# Fitting a minibinder to a glutathione-dependent peroxiredoxin

Let's begin with the surface that our binder had to cover. The target was a glutathione-dependent peroxiredoxin from Pseudomonadota, and the patch combined stretches of helix, a little strand and several glycine-rich loops. Hydrophobic side chains lay there among charged ones.

The target sequence: MTIEVGQTLPAGKLSESIGFDPENGCPLKPEAKDVGEMVKGKTVVIFGVPGAFTPLCSAEHLPGFVKHADEIKAAGADEIWCMAVNDAFVMASWGRENNVEGKVRMMADGSAEYTKALGLDRDMSGGGMGIRCYRFAMIVEDGVVKYIGVEGSGEFGRSKAETILEELKK

The starting minibinder, 68 residues long: GVEYLPRKNGFELLPPEARLIRVVYEYDAPLPSEWGYWFIFQLGDERYLINVPRSEFRERLREARRRQ

The two are predicted to dock like this:
């Protein structure tokens, strides 16, 4: 069952790599981070994408949140997270390509465990991508979902940065 | 900002001066042969996105190029 407005985020972890090796450019050792601890006492915007480096994600979704990050934070978000079913090395590298530092944290769910706990998993094995997440965005206040927009096939409106900004101002 | 236009009539709602700047695959279907496309148009600071099914690709691309 997909998580809904009014529900508390499930327990679980996401992986994050911060920083890069100055000699070879490789993302530093990933660390598992407890979602419950990270969201405690905060308003967090979380958006999810079917995969790092994929077309709409790279052309519009992540860049939109980077572009509007300061406005979203001024409207009340303490943090903005991008999550995907990819490992933390891929997520960190994709973030670097998109200049996310200081704007968006790149959260990896490489085994899809947290994605499944949210009920946002989808089978994309026919295209060689395995289990991935739906495209979505949500506003979470102290662990409680205040808004969630999940995109249907061929849609991109409920989860874009502009929609989140509008929702925060309500 | 970015505006999603409906598949059914998005090209009719598109501002006449908006220019096609990119086409990317939409892989939101199980098989690559079923993937469609996002047509991304720009007018000033606004972007307009139209999802185009694979079966309509050539006709919609031709239409978009005529608007240029």
């Amino acid at each position: 069952m997909t998580i809904e407005v009014g529900q508390t985020l499930p327990a679980g972890k996401l992986s994050e790599s911060i920083g890069f090796d100055p000699e070879n450019g490789c993302p530093l050792k990933p660390e598992a981070k407890d979602v419950g601890e990270m969201v405690k006492g905060k308003t967090v915007v979380i958006f999810g994408v079917p995969g790092a480096f994929t077309p709409l994600c790279s052309a519009e979704h992540l860049p939109g949140f980077v572009k509007h990050a300061d406005e979203i934070k001024a409207a009340g978000a303490d943090e903005i997270w991008c999550m995907a079913v990819n490992d933390a090395f891929v997520m960190a590298s994709w973030g670097r390509e998109n200049n996310v530092e200081g704007k968006v944290r790149m959260m990896a769910d490489g085994s899809a465990e947290y994605t499944k706990a949210l009920g946002l998993d989808r089978d994309m094995s026919g295209g060689g991508m395995g289990i991935r997440c739906y495209r979505f965005a949500m506003i979470v206040e102290d662990g409680v979902v205040k808004y969630i927009g999940v995109e249907g096939s061929g849609e991109f409106g409920r989860s874009k940065a502009e929609t989140i900004l509008e929702e925060l101002k309500k | 900002g970015v505006e999603y236009l409906p598949r059914k009539n998005g090209f009719e709602l598109l501002p006449p001066e908006a220019r096609l700047i990119r086409v990317v695959y939409e892989y939101d279907a199980p098989l690559p042969s079923e993937w469609g496309y996002w047509f991304i148009f720009q007018l000033g600071d606004e972007r307009y996105l139209i999802n185009v099914p694979r079966s309509e690709f050539r006709e919609r691309l031709r239409e978009a190029r005529r608007r240029q």

Every structure and binding effect I describe was computed, and none was measured. A script chose the changes, and each mutant was made from the running best and compared with it.

## 1. Tyr4Gln

Binder Tyr4 sat in the first strand. I can't tell you what it touched, because the model could not place the starting design with confidence. With glutamine there, the design was more likely to bind, by the model, and became the running best.

Gln4 hydrogen-bonded to the backbone of target Gly154 and Phe156 and rested against Glu155. An amide can both donate and accept hydrogen bonds, which probably suited this loop's backbone.

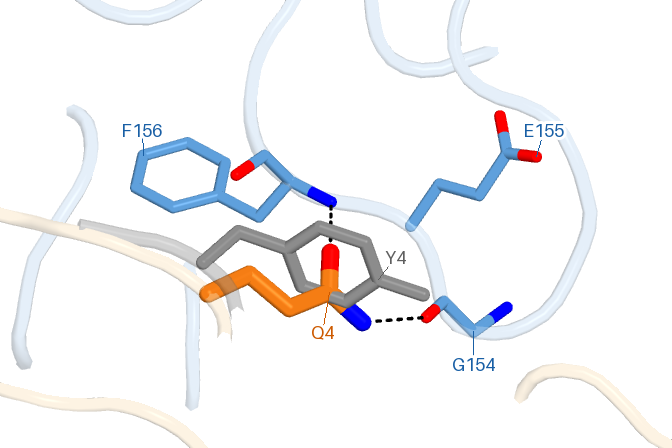
Tyr4Gln, with the old side chain in gray, the new one in orange, and target Gly154, Glu155 and Phe156 in blue. Here and below, any dashes link polar atoms that lie close in one sampled model; the text goes by what most predictions agree on, which may be fewer bonds.

## 2. Asp28Asn

Asp28, in a binder loop, formed a salt bridge with target Arg122 and lay against Ser153, hydrogen-bonding to its backbone. Removing the charge was predicted to be harmless, but brought no gain, so aspartate stayed.

Asn28 hydrogen-bonded to Arg122 and, through its own backbone, to Ser153. A neutral polar partner apparently served the arginine about equally well.

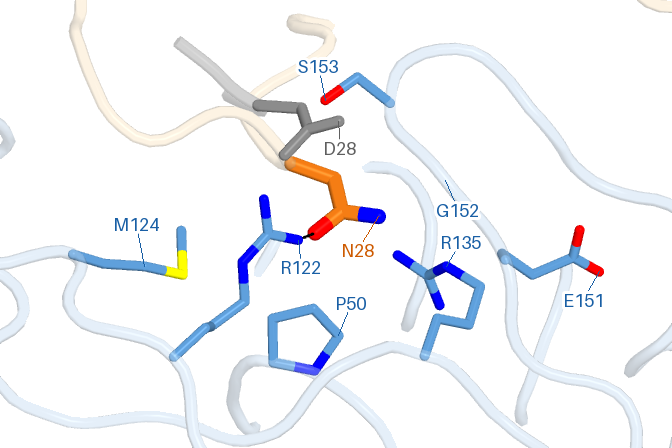
Asp28Asn among target residues including Arg122 and Ser153.

## 3. Leu49Tyr

On the binder's fourth strand, Leu49 nestled against target Glu60 and Phe156. The modelled interaction got weaker with tyrosine, and leucine was retained. The mutant had no reliable placement, so I can only suggest that a rigid ring with a hydroxyl fitted this spot poorly.

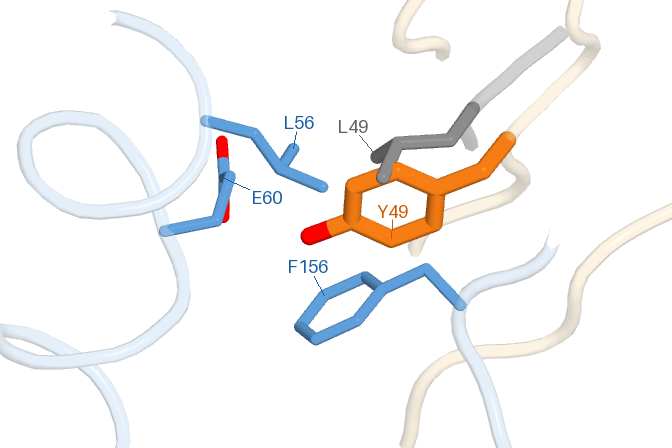
Leu49Tyr beside target Leu56, Glu60 and Phe156.

## 4. Gln4Phe

Back at binder position 4, phenylalanine replaced the glutamine that bonded to the backbone of target Gly154 and Phe156 and touched Glu155. This was predicted to weaken binding greatly, so Gln4 remained.

The model no longer settled on a convincing complex. Phenylalanine's side chain cannot make the amide's hydrogen bonds, a plausible reason for the loss.

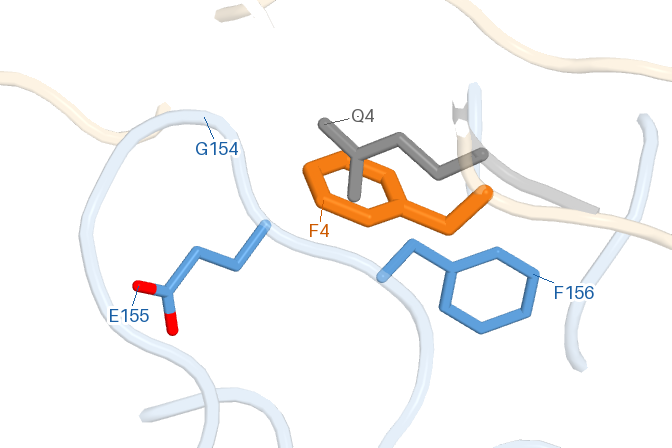
Gln4Phe with target Gly154, Glu155 and Phe156.

## 5. Ile40Asn

Ile40, on the binder's third strand, leaned on target Glu60. Would you put a polar side chain there? By the model, the asparagine mutant was less likely to bind, and it was set aside.

Asn40 did hydrogen-bond to Glu60, but binder Val2 lost its packing against target Phe156 and its backbone hydrogen bond to Glu162. The new bond seemingly did not repay what was lost.

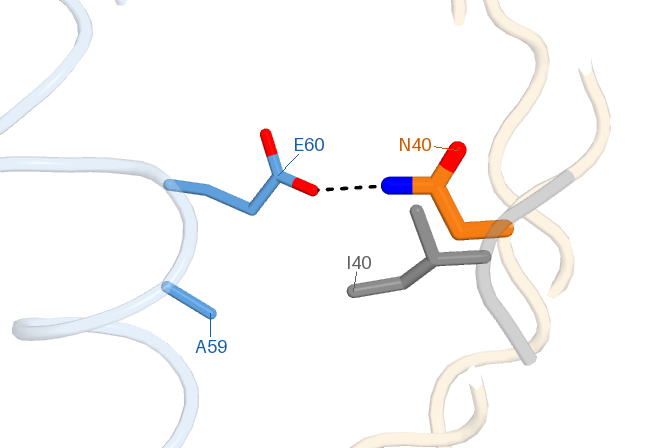
Ile40Asn next to target Ala59 and Glu60.

## 6. Trp35His

The binder's loop residue Trp35 only grazed target Gly127. Histidine left the modelled interaction about as strong as before, and the running best stood.

His35 made no lasting contact with the target, while binder Asp28 gained a backbone hydrogen bond to target Ser153. The large tryptophan ring had probably contributed little to the interface.

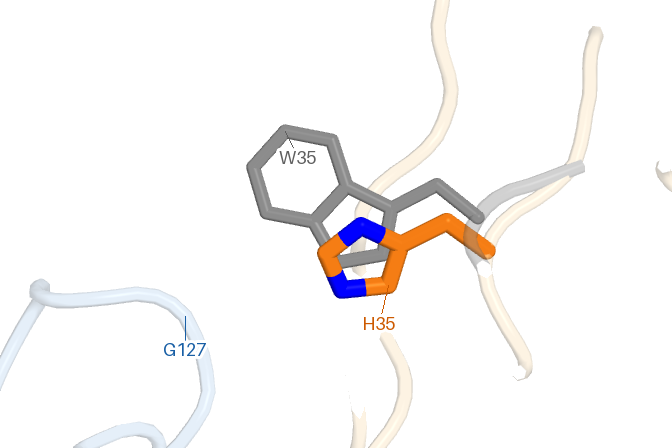
Trp35His near target Gly127.

## 7. Leu49Ala

Next, alanine replaced binder Leu49, the residue lying against target Glu60 and Phe156. The change was predicted to be very harmful and was dropped.

No dependable complex emerged to inspect. Since both a larger and a smaller residue had fared worse, I would infer that the site preferred a hydrophobic side chain of about leucine's size and shape.

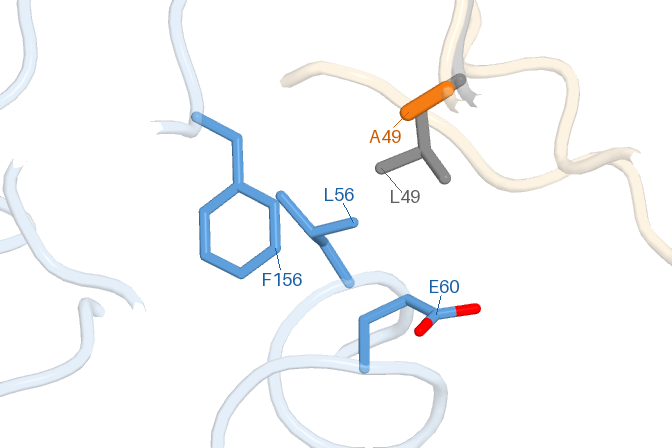
Leu49Ala with target Leu56, Glu60 and Phe156.

## 8. Tyr27Ile

From its binder loop, Tyr27 touched target Pro50, Thr54, Pro55, Met124 and Met129, and hydrogen-bonded to Thr54. Isoleucine was predicted to strengthen binding, and it joined Gln4 in the running best.

Ile27 gave up the hydrogen bond and the Pro50 contact but kept the other packing partners. Next door, binder Asp28 gained a hydrogen bond to the backbone of target Gly154. Perhaps a compact hydrophobic group suited the methionine-lined patch and let the loop settle better.

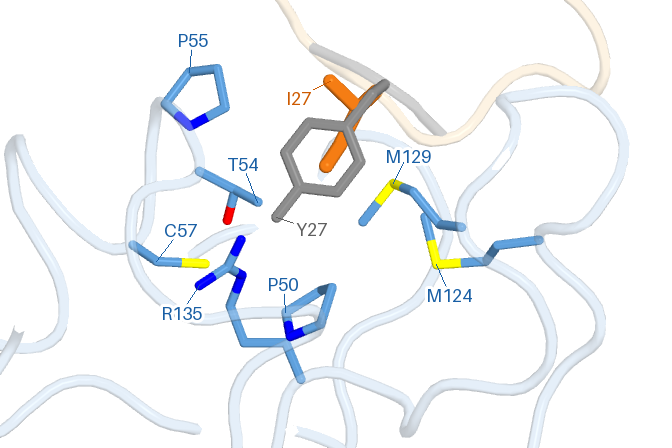
Tyr27Ile among target residues including Pro50, Thr54, Pro55, Met124 and Met129.

## 9. Tyr25Leu

Tyr25, on the binder's second strand, made only glancing contact with target Pro55. With leucine, the design was far less likely to bind, by the model, so tyrosine stayed.

The mutant could not be placed reliably, and so faint a contact does not explain that. The ring may have supported the binder's own fold.

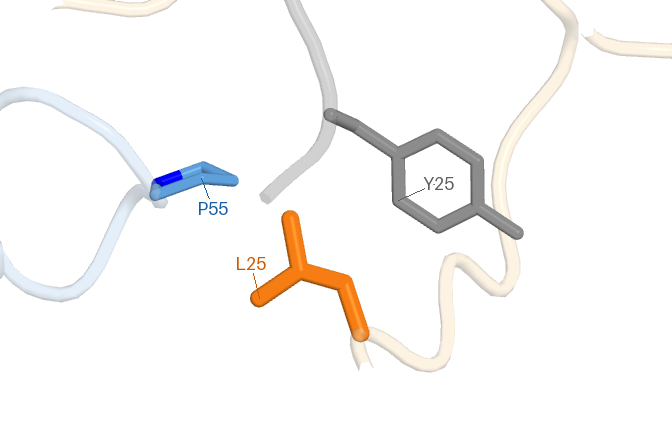
Tyr25Leu, overlaid on the earlier design's pose, near target Pro55.

## 10. Pro32Ala

Binder Pro32 lay in a loop against target Gly127. When it became alanine, the modelled interaction got much weaker, and the change was discarded.

The binder's position on the target became uncertain. Proline restricts the backbone, so it may have held this loop in shape as well as supplying a contact surface.

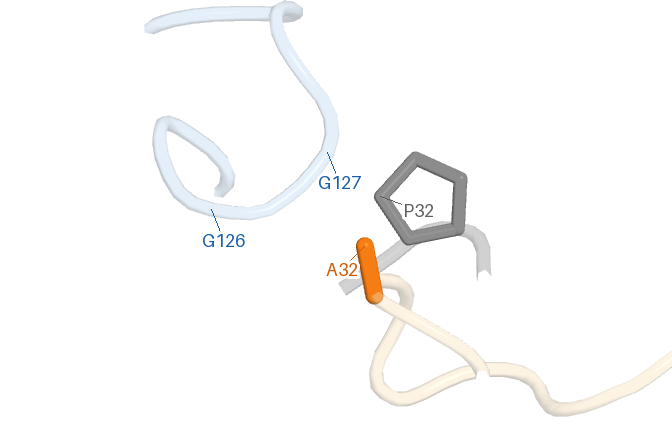
Pro32Ala beside target Gly126 and Gly127.

## 11. Ile40Asn

This change came up again, now in the binder carrying Ile27, where Ile40 still rested on target Glu60. This time it was predicted to weaken binding severely, and isoleucine again remained.

There was no trustworthy complex to show why the penalty was larger. Both results suggested a need for isoleucine's hydrophobic bulk, or for its tendency to favor strands.

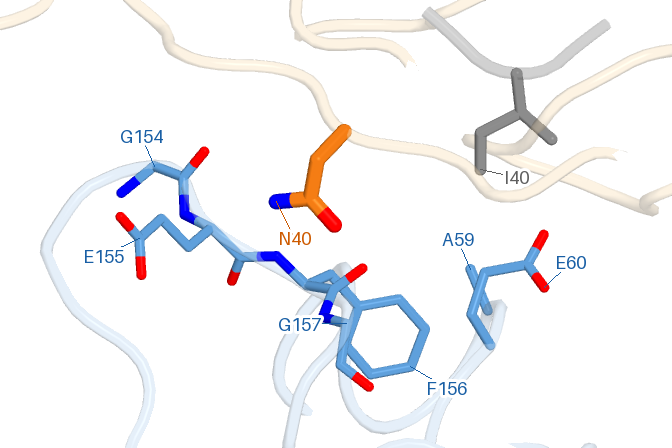
Ile40Asn, laid onto the earlier design's pose, with target residues including Ala59, Glu60 and Phe156.

## 12. Arg22Glu

Arg22, on the binder's second strand, just brushed target Ala59. Reversing its charge was predicted to be highly harmful, and the arginine was kept.

The model found no secure arrangement, and the original contact offers little explanation. One possibility is repulsion between the new glutamate and nearby target Glu60.

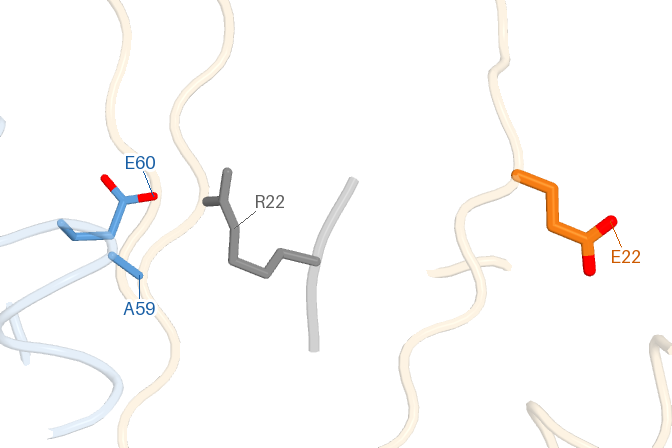
Arg22Glu, superimposed on the earlier design's pose, near target Ala59 and Glu60.

## 13. Val2Asp

In the binder's first strand, Val2 sat against target Phe156 while its backbone hydrogen-bonded to Lys160 and Glu162. Aspartate made the modelled interaction far weaker and was not carried forward.

No new contacts could be assigned with confidence. Pressing a carboxylate against an aromatic ring, close to the target's acidic Glu162, was probably costly.

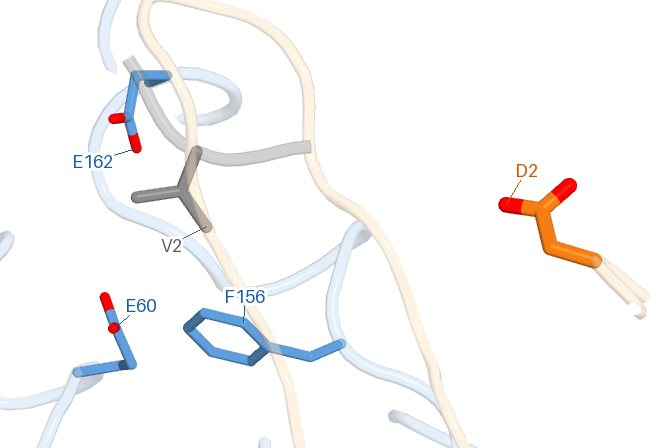
Val2Asp, overlaid on the earlier design's pose, with target Glu60, Phe156 and Glu162.

## 14. Glu26Asp

Glu26, on the binder's second strand, skimmed target Ser153 and Gly154. Aspartate offered the same charge on a side chain one carbon shorter. The change was predicted to be helpful, and it entered the running best alongside Gln4 and Ile27.

Asp26 only brushed Gly154, and binder Asp28 stopped packing against target Ser153. Those contacts don't account for the gain, although the shorter acid might have steadied the start of the adjoining binder loop.

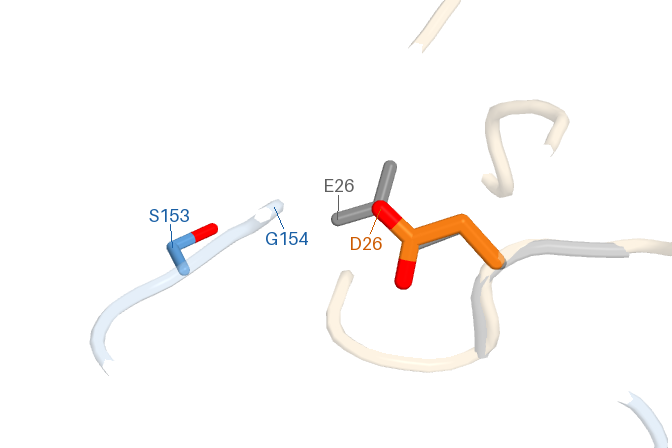
Glu26Asp beside target Ser153 and Gly154.

## 15. Asp26Leu

Then leucine replaced that same binder aspartate, with its light touch on target Gly154. By the model, this mutant was much less likely to bind, so Asp26 stayed.

Leu26 packed against Gly154, and binder Asp28 gained packing and a hydrogen bond with target Ser153. But binder Gln4, Ile27 and Asn51 lost their packing against target Glu155, Met124 and Gly154, respectively. Closer contact in one place seems to have disturbed the fit elsewhere.

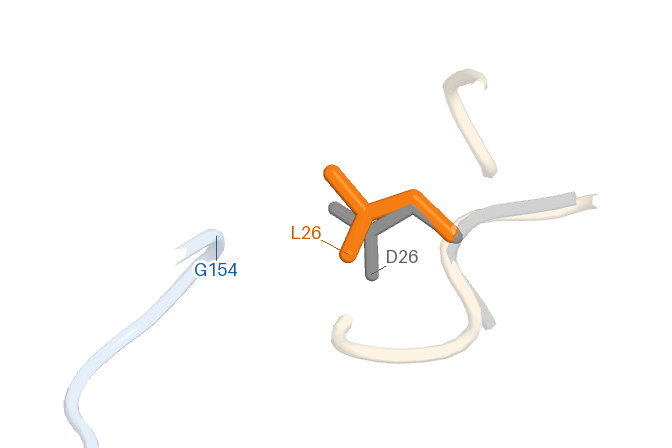
Asp26Leu next to target Gly154.

## 16. Gln4Lys

Here lysine took the place of binder Gln4, which touched target Glu155 and bonded to the backbone on either side of it. The modelled interaction got weaker, and glutamine kept its place.

Lys4 retained only the hydrogen bond to Gly154. You might have expected a salt bridge with Glu155, but none appeared. Lysine's charged tip can only donate hydrogen bonds, so it was probably an incomplete substitute for the amide.

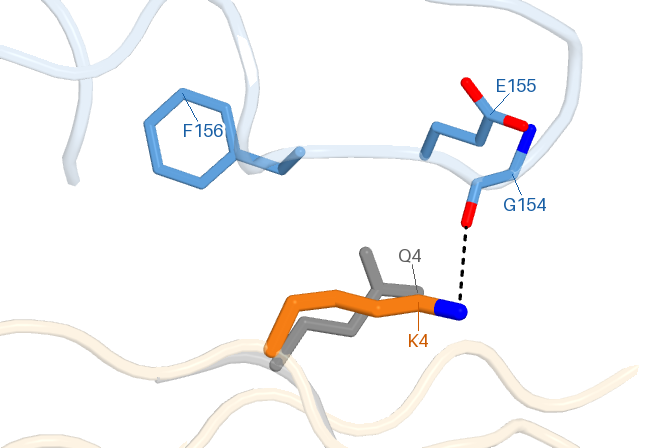
Gln4Lys with target Gly154, Glu155 and Phe156.

## 17. Leu31Met

Leu31 reached from a binder loop to target Gly126. Methionine made no real difference to predicted binding, and leucine was left in place. Met31 covered the same glycine, suggesting that either hydrophobic side chain could supply this contact.

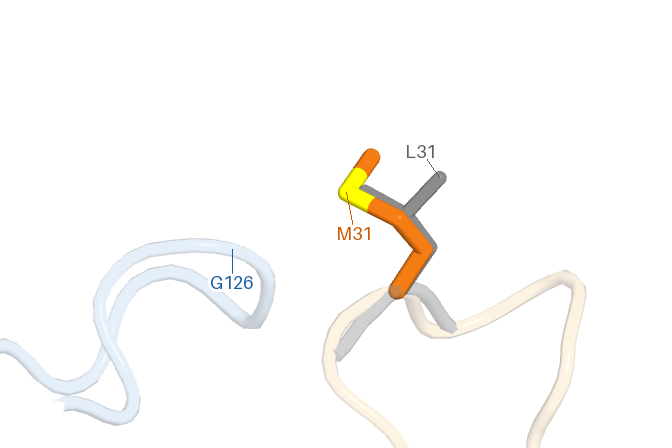
Leu31Met beside target Gly126.

## 18. Arg58Glu

Arg58, in the binder's helix, had no persistent contact with the target. This charge reversal was predicted to be harmless, and the running best was unchanged. Glu58 made no steady contact either, and presumably sat too far away for its charge to matter.

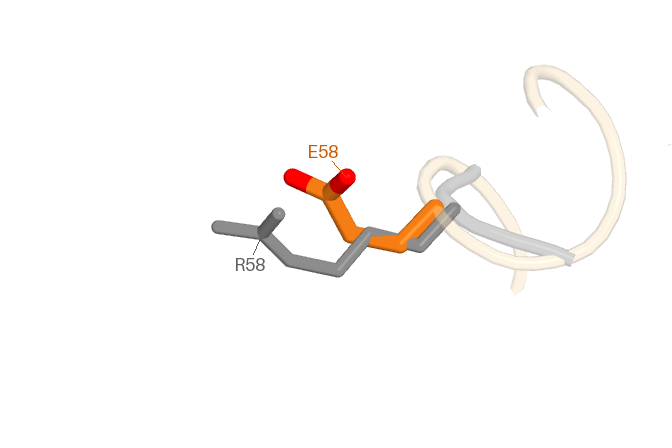
Arg58Glu, with no target residue close enough to be drawn.

## The best design and what the target wanted

The best design overall carried Tyr4Gln + Glu26Asp + Tyr27Ile. By the model, it was far more likely to bind than the start, and its interface was predicted with confidence.

Its sequence: GVEQLPRKNGFELLPPEARLIRVVYDIDAPLPSEWGYWFIFQLGDERYLINVPRSEFRERLREARRRQ

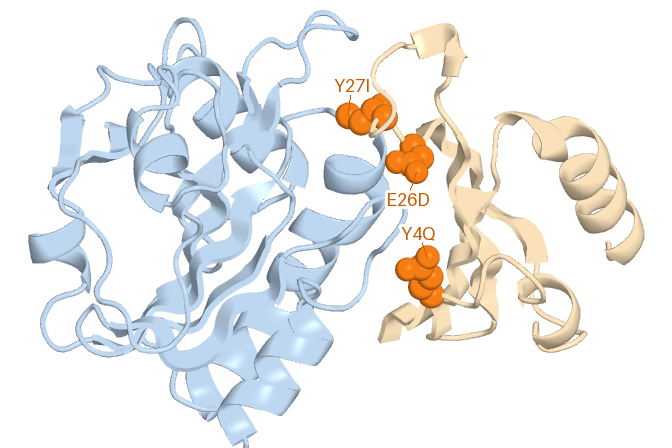
The whole final complex, with the target in pale blue, the binder in pale orange and the side chains that differ from the start as orange spheres.

So what should you take away? Along the target loop from Gly154 to Phe156, the predictions favored glutamine at binder position 4, bonding to the backbone, over an aromatic ring or lysine. Around target Phe156 and Glu60, they favored aliphatic side chains: binder Val2, Ile40 and Leu49. Binder Trp38 also lay against that loop, and Arg47 formed a salt bridge with target Glu60, though neither was varied.

Against target Pro55, Met124 and Met129, the model preferred a compact hydrophobic residue at binder position 27, preceded by a short acid at 26. It also favored proline at 32, facing target Gly127. It accepted aspartate or asparagine at 28 as the partner for target Arg122, and tolerated the changes tried at 31, 35 and 58.

The predictions argued against making those aliphatic positions polar, resizing binder Leu49, or putting leucine at 26. They also favored keeping binder Arg22 and Tyr25, so avoid assuming that a residue is free to change just because it hardly touches the target.